The target was an archaeal mannose-6-phosphate isomerase.

Target sequence: MISIFDLKEKMNEVKGKHCSPIDIALVNDQVVRMSYIDGEFHWHKHTDQDELFYILKGKLVIQLKNQQDLTLSEGQIAVIPKGLEHCPKSVEPTYVLLFEPLSLKTRGD

Starting nanobody, numbered sequentially: QVQLVESGGGLVQAEGSLRLSCLVSGDVSRFLSMGWYRQAPGKQREFVARIESDEDTDYADSVRGRFTISKDNSKKTLYLQMGSLQPEDTAVYYCRLLARGEYWGQGTQVTVSS

The two are predicted to dock like this:
């Protein structure tokens, strides 16, 4: 049987849990996760993994090491390449879908 | 197809212990998490405990320190060791697997008498 996941229900589950993502579904060796961001995370990188950010609701600034910040609005996608130090932040409650390898450690490596 | 079968429920006196088992069968080569949920009469199903594919565990505050989740990969079995049981722990306990989909067992009744 194919499961249907309701993202609005997942948003309720993750609400208020700053940068503590939940797993939604596995796609081969990749995972769809959801994160709630209201404030600043810490600087980190993923040495061997790209990470896709999709803004489901709100607005996210992804600060990049030695580069101009990325600003993502609702409905926008960006892929942070492996090895690039970054620090997501928001000034409003923001819900982000992440698509990334299962081995990726949220806090960095 | 993925199937989950719980066992180990029953009637136990307060302060007693039970160990629940969940046998996983079917094509499950990769998973995100496995866990236990419970539902008391007239209440919503609630989270009890979860173990991630990387072995990290999480517990509901109401059971932390009393319950222990574990798994045996060779037996494809998830366990919930329940200690210091209280009447408010009375519920149907469900096993959950998250992978490409979400899978639930049929549940096993746990009844804690005072």
């Amino acid at each position: 049987m194919i499961s249907i996941f309701d993202l609005k229900e997942k948003m309720n589950e993750v609400k208020g849990k700053h940068c503590s993502p939940i797993d939604i579904a596995l796609v081969n060796d990749q995972v769809v996760r959801m994160s709630y961001i209201d404030g600043e995370f810490h600087w980190h990188k993923h040495t061997d993994q790209d990470e896709l950010f999709y803004i489901l609701k709100g607005k996210l600034v992804i600060q990049l090491k030695n580069q101009q910040d990325l600003t993502l609005s609702e409905g926008q996608i960006a892929v942070i390449p492996k090895g690039l130090e970054h620090c997501p932040k928001s000034v409003e409650p923001t819900y982000v879908l992440l698509f990334e390898p299962l081995s990726l450690k949220t806090r960095g490596d | 197809q993925v199937q989950l079968v719980e066992s180990g429920g029953g009637l136990v006196q307060a302060e007693g212990s039970l160990r629940l088992s969940c046998l996983v069968s079917g094509d499950v080569s990769r998973f995100l998490s496995m866990g236990w949920y419970r539902q008391a009469p007239g209440k919503q199903r609630e989270f009890v405990a979860r173990i991630e594919s990387d072995e990290d565990t999480d517990y509901a505050d109401s059971v932390r320190g009393r319950f222990t989740i574990s798994k045996d990969n060779s037996k494809k079995t998830l366990y919930l060791q329940m200690g210091s049981l209280q009447p408010e722990d009375t519920a149907v306990y469900y096993c959950r697997l998250l992978a490409r989909g979400e899978y639930w067992g049929q549940g096993t009744q746990v009844t804690v008498s005072s």

All structures and binding outcomes here were computed, and none was measured.

The first step changed binder Leu32 to Phe, Arg96 to Gly and Glu102 to Arg. Leu32, in CDR1, had packed against target Asp23, Ala25, Leu26 and Val31. In CDR3, Arg96 had sat near the like-charged target Lys10, and Glu102 had touched target Ser3 and Phe5. Computed binding was weaker than for the starting design, which stayed the current lead. No reliable pose emerged, and no single mutation could be blamed.

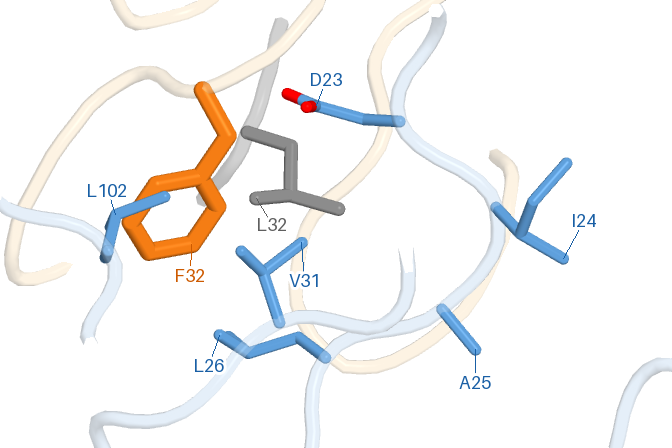
Leu32 to Phe near target Asp23, Leu26 and Val31, with the old side chain gray, the new one orange and target residues blue. Here and below, any dashes link polar atoms that lie close in one sampled model; some don't hold up in repeat predictions, and the text doesn't count them.

Next, CDR3 Gly101, which had only grazed target Ser3 and Phe5, became Gln. The binder formed a stronger predicted interaction and became the current lead. Gln101 hydrogen-bonded to the backbone and side chain of Ser3. The pose shifted, bringing framework Tyr37 onto target Glu13 and costing Ala99 its backbone bond to target Leu26. A side chain here probably helped anchor the target's N-terminal loop.

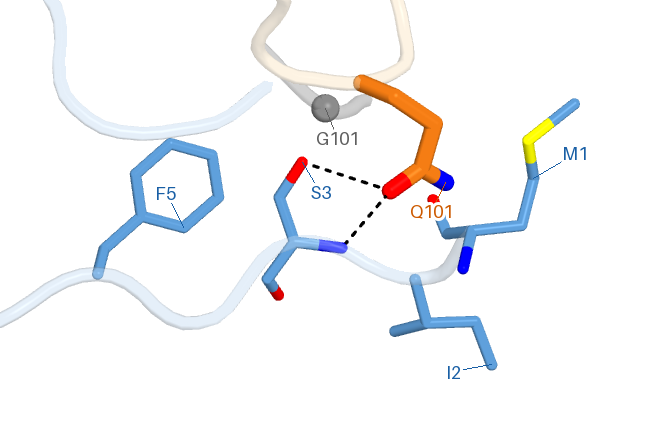
Gly101 to Gln beside target Ser3 and Phe5.

Changing Gln101 to Ile removed the amide that had bonded to target Ser3. In the model, this binder performed like the current lead, so Gln stayed. Ile101 packed against target Met1, and binder Arg45 gained a salt bridge with target Glu9. New contacts may have offset the lost hydrogen bonds.

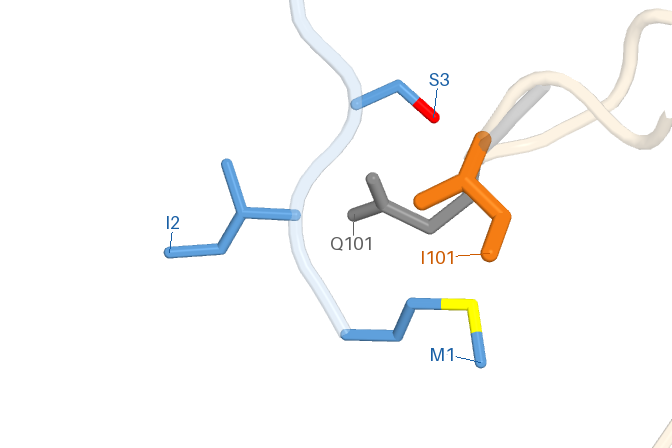
Gln101 to Ile beside target Met1 and Ser3.

The following step combined Leu32 to Phe, Tyr59 to Asn and Leu98 to Phe. Leu32 had rested on target Asp23 and Leu102, CDR2 Tyr59 had brushed target Lys17, and CDR3 Leu98 had packed on target Phe5 and Asp23. Predicted binding was far down against the current lead. The model could not place this binder with confidence. The new rings may have crowded the interface, though neither was isolated.

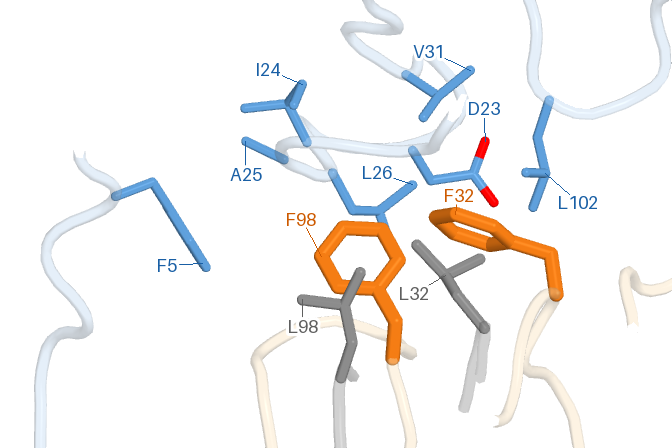
Leu98 to Phe and Leu32 to Phe near target Phe5, Asp23 and Leu26.

Leu98 to Tyr alone then altered the same contact with target Phe5 and Asp23. Relative to the current lead, the binder was severely impaired in predicted binding. Again there was no dependable pose, suggesting that a large, rigid ring did not fit where leucine had.

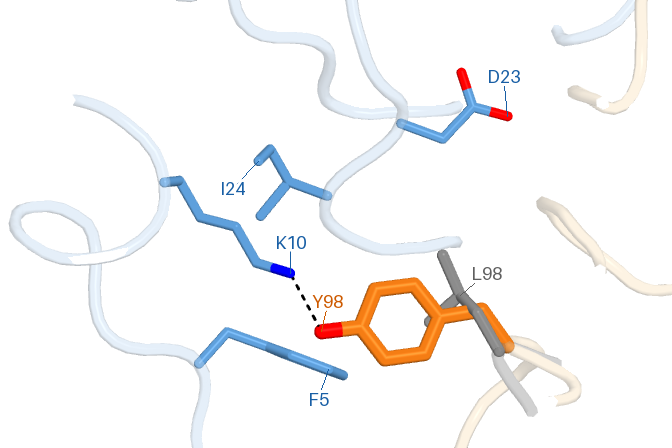
Leu98 to Tyr near target Phe5 and Asp23.

CDR2 Glu52, which had no lasting target contact, was changed to Gln. Computed binding was essentially unaltered, and the mutation was set aside. Gln52 only skimmed target Pro21 and Asp23, while binder Glu102 lost a salt bridge to target Lys10. Removing a negative charge near Asp23 apparently offered little here.

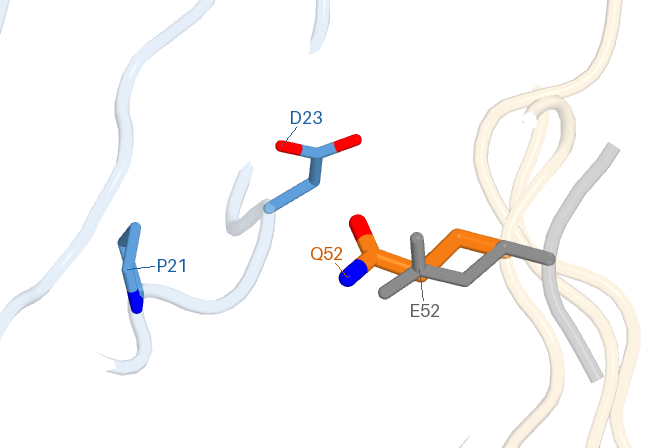
Glu52 to Gln near target Pro21 and Asp23.

Glu102 to Gln neutralized a binder residue that had paired with target Lys10, packed on Phe5 and bonded through its backbone to Ser3. The modelled interaction was stronger than the current lead's, and the mutation was kept. Gln102 gave up the salt bridge, retained the other contacts and added a hydrogen bond to the backbone of target Ile4. Unlike a carboxylate, an amide can donate hydrogen bonds, which may have suited this loop. Binder Arg45 also paired with target Glu9.

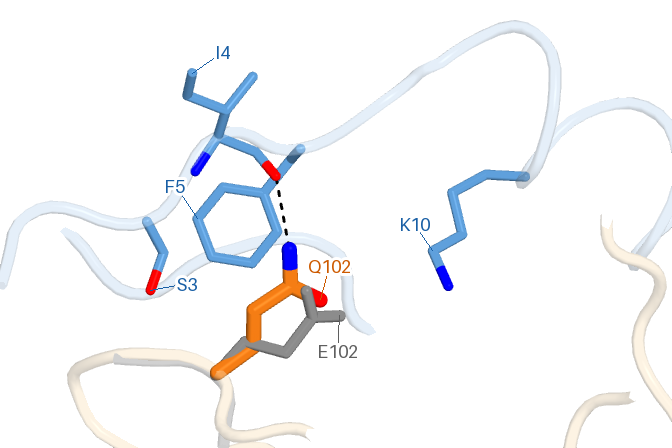
Glu102 to Gln among target Ser3, Ile4, Phe5 and Lys10.

The next step made Glu52 to Gln, Asp56 to Ser and Tyr59 to Gly, all in CDR2. Glu52 and Asp56 had lacked stable contacts, and Tyr59 had bonded through its backbone to target Lys17. This binder was predicted to outperform the current lead and replaced it. Gln52 now hydrogen-bonded to the target backbone at Pro21 and Asp23, Ser56 stayed unengaged, and Gly59 preserved the Lys17 bond. The Gln52 bonds plausibly helped, but that mutation alone had been neutral on an earlier lead, so credit stayed with the set.

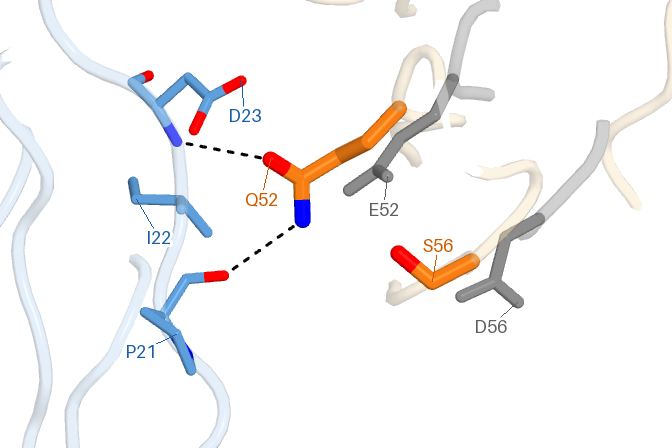
Glu52 to Gln and Asp56 to Ser, with target Pro21, Ile22 and Asp23.

CDR2 Arg50 was then changed to Trp. It had formed a salt bridge with target Glu13 and packed on Ile22, though close to the positive Lys10. Predicted binding fell far below the current lead's. Trp50 packed on target Glu13, Lys17 and Ile22, but the salt bridge vanished, as did the bond from Gln52 to target Pro21. Packing seemed a poor substitute for charge pairing.

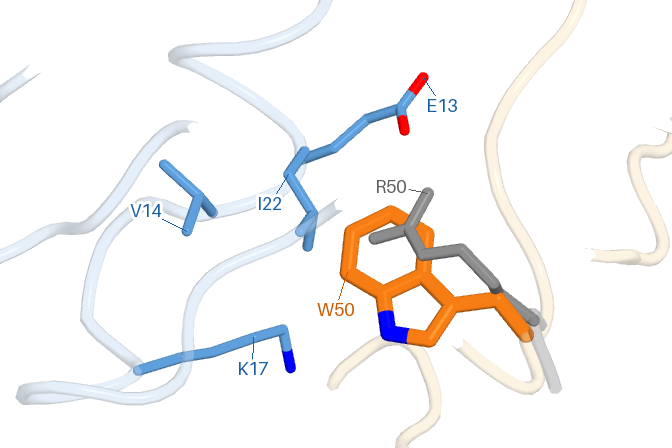
Arg50 to Trp near target Glu13, Lys17 and Ile22.

Arg30 to Tyr, Leu32 to Lys and Gly59 to Tyr came together. In CDR1, Arg30 had packed on target Leu26, and Leu32 on Asp23 and Leu26; Gly59 had held target Lys17 through its backbone. Compared with the current lead, modelled binding was greatly impaired. Tyr30 scarcely reached Leu26, Lys32 lay against target Leu26 and Leu102, and Tyr59 kept the backbone bond. A charge among leucines may have been costly, but the effects could not be separated.

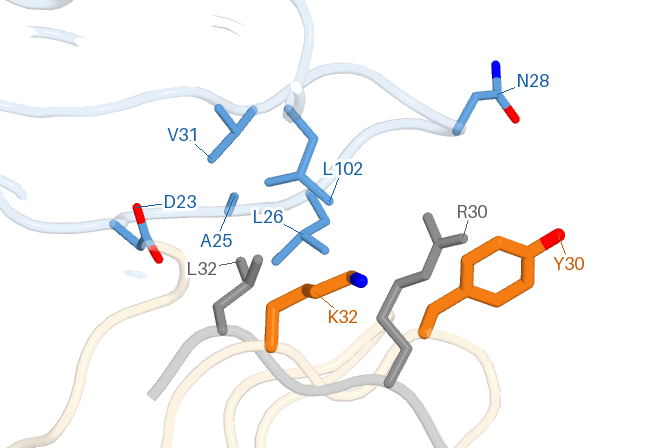
Leu32 to Lys and Arg30 to Tyr near target Asp23, Leu26 and Leu102.

Arg50 to Tyr revisited the binder residue that had paired with target Glu13 and rested on Ile22. The computed result was much weaker binding than the current lead's. No trustworthy pose was found. Both aromatic replacements pointed to a need for arginine's charge, its flexibility or both.

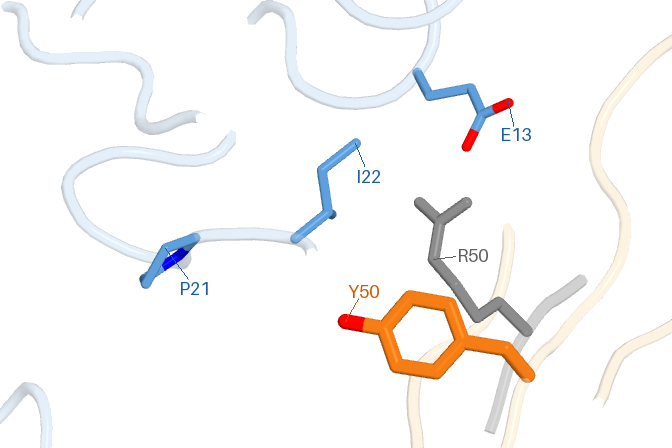
Arg50 to Tyr near target Glu13 and Ile22.

Thr57 to Ile changed a CDR2 residue with no persistent target contact. The predicted interaction roughly matched that of the current lead, which was retained. Ile57 also stayed clear of the target, probably explaining the indifference.

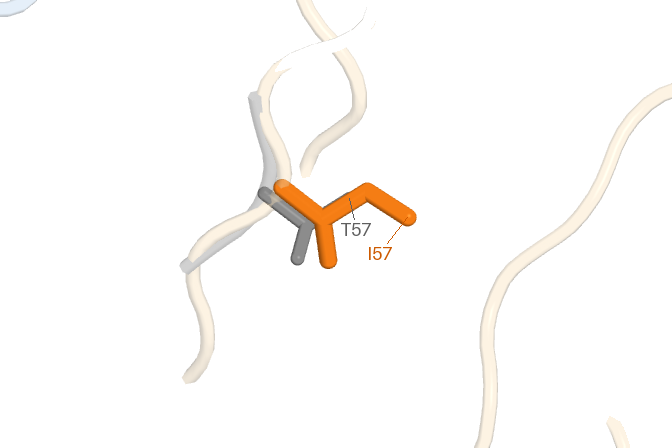
Thr57 to Ile, with no target residue close enough to show.

CDR3 Ala99, in glancing contact with target Leu26, became Ile. The binder underperformed the current lead in the model. Ile99 touched Leu26 just as lightly, so the contacts did not explain the loss; a branched side chain may have strained the loop.

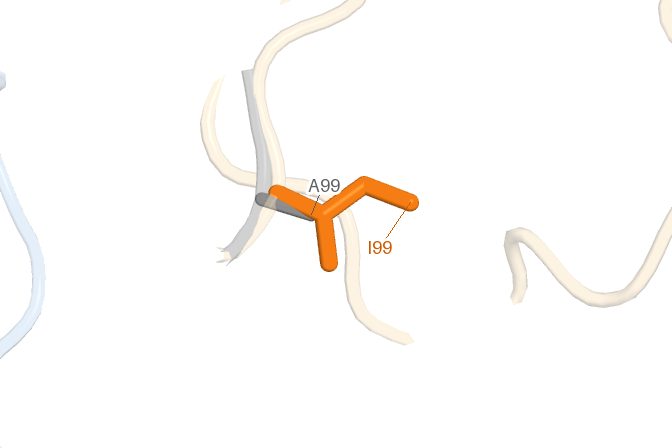
Ala99 to Ile, with no target residue within drawing range.

Another step joined Asp58 to Arg, Gly59 to Lys and Leu98 to Lys. Target Lys17 had formed a salt bridge with Asp58 and a hydrogen bond with the Gly59 backbone, while Leu98 had packed on target Phe5 and Asp23. Predicted binding was sharply down against the current lead. The pose was left unresolved. Repulsion from Lys17 and a charge beside Phe5 were both plausible causes.

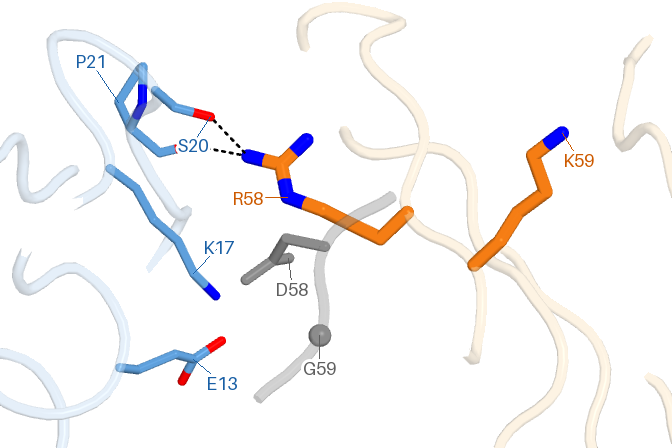
Asp58 to Arg and Gly59 to Lys near target Glu13 and Lys17.

CDR1 Phe31, which had no consistent target contact, was changed to Val. Predicted binding improved, making this the current lead. Val31 did not engage the target either, but neighboring Arg30 gained a hydrogen bond to the backbone of target Asn28. The smaller residue may have let CDR1 settle differently.

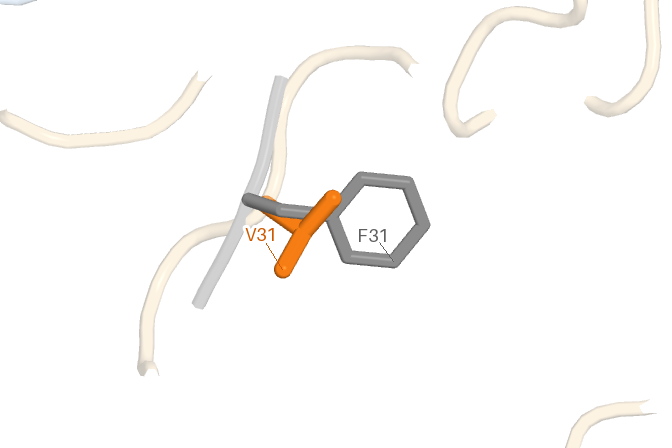
Phe31 to Val, with no target residue near enough to appear.

Leu98 to Gly removed the side chain that had packed on target Phe5 and Asp23. Computed binding was weaker, and Leu stayed. Gly98 held no stable contact, and the bonds from binder Arg30 to target Asn28 and binder Tyr37 to target Lys10 disappeared. Since Tyr had also lost, the site appeared to favor a medium-sized nonpolar side chain.

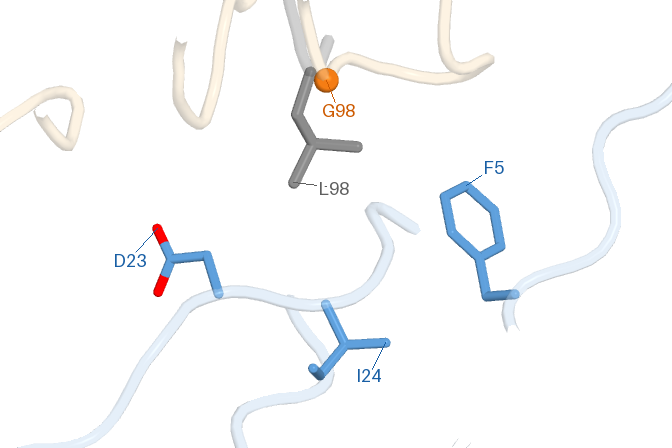
Leu98 to Gly near target Phe5, Asp23 and Ile24.

The best design carried Phe31 to Val, Glu52 to Gln, Asp56 to Ser, Tyr59 to Gly, Gly101 to Gln and Glu102 to Gln. It was predicted to bind far better than the start, with a confidently modelled interface.

Final sequence: QVQLVESGGGLVQAEGSLRLSCLVSGDVSRVLSMGWYRQAPGKQREFVARIQSDESTDGADSVRGRFTISKDNSKKTLYLQMGSLQPEDTAVYYCRLLARQQYWGQGTQVTVSS

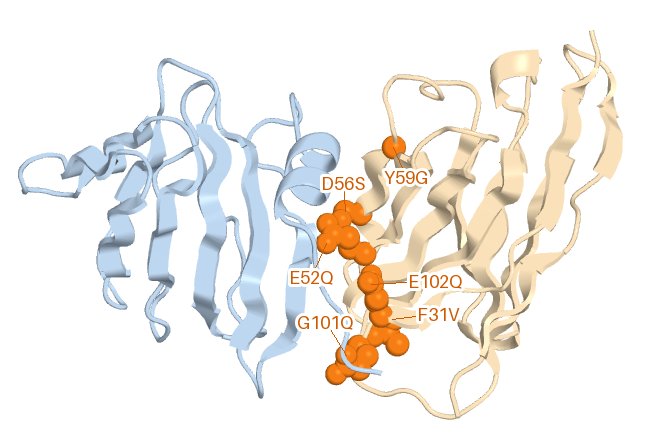
The final complex, with the target pale blue, the binder pale orange and the mutated side chains as orange spheres.

Against this target, the predictions favored a binder that held the N-terminal loop around Ser3 to Phe5, using Gln or Ile rather than Gly at 101, Gln rather than Glu at 102, and Leu at 98. They favored Arg50 opposite target Glu13, and Val over Phe at 31. The best design also used Tyr37 and Phe47 against target Glu13, Gln52 along the target backbone at Pro21 and Asp23, Asp58 and the Gly59 backbone at target Lys17, and Arg30 and Leu32 on target Leu26, although their individual contributions were not established. The predictions disfavored aromatics at 50, Tyr or Gly at 98, and Ile at 99. Less certainly, since these were tried only in combinations, they also argued against Phe or Lys at 32 and 98, and against positive charges facing target Lys17.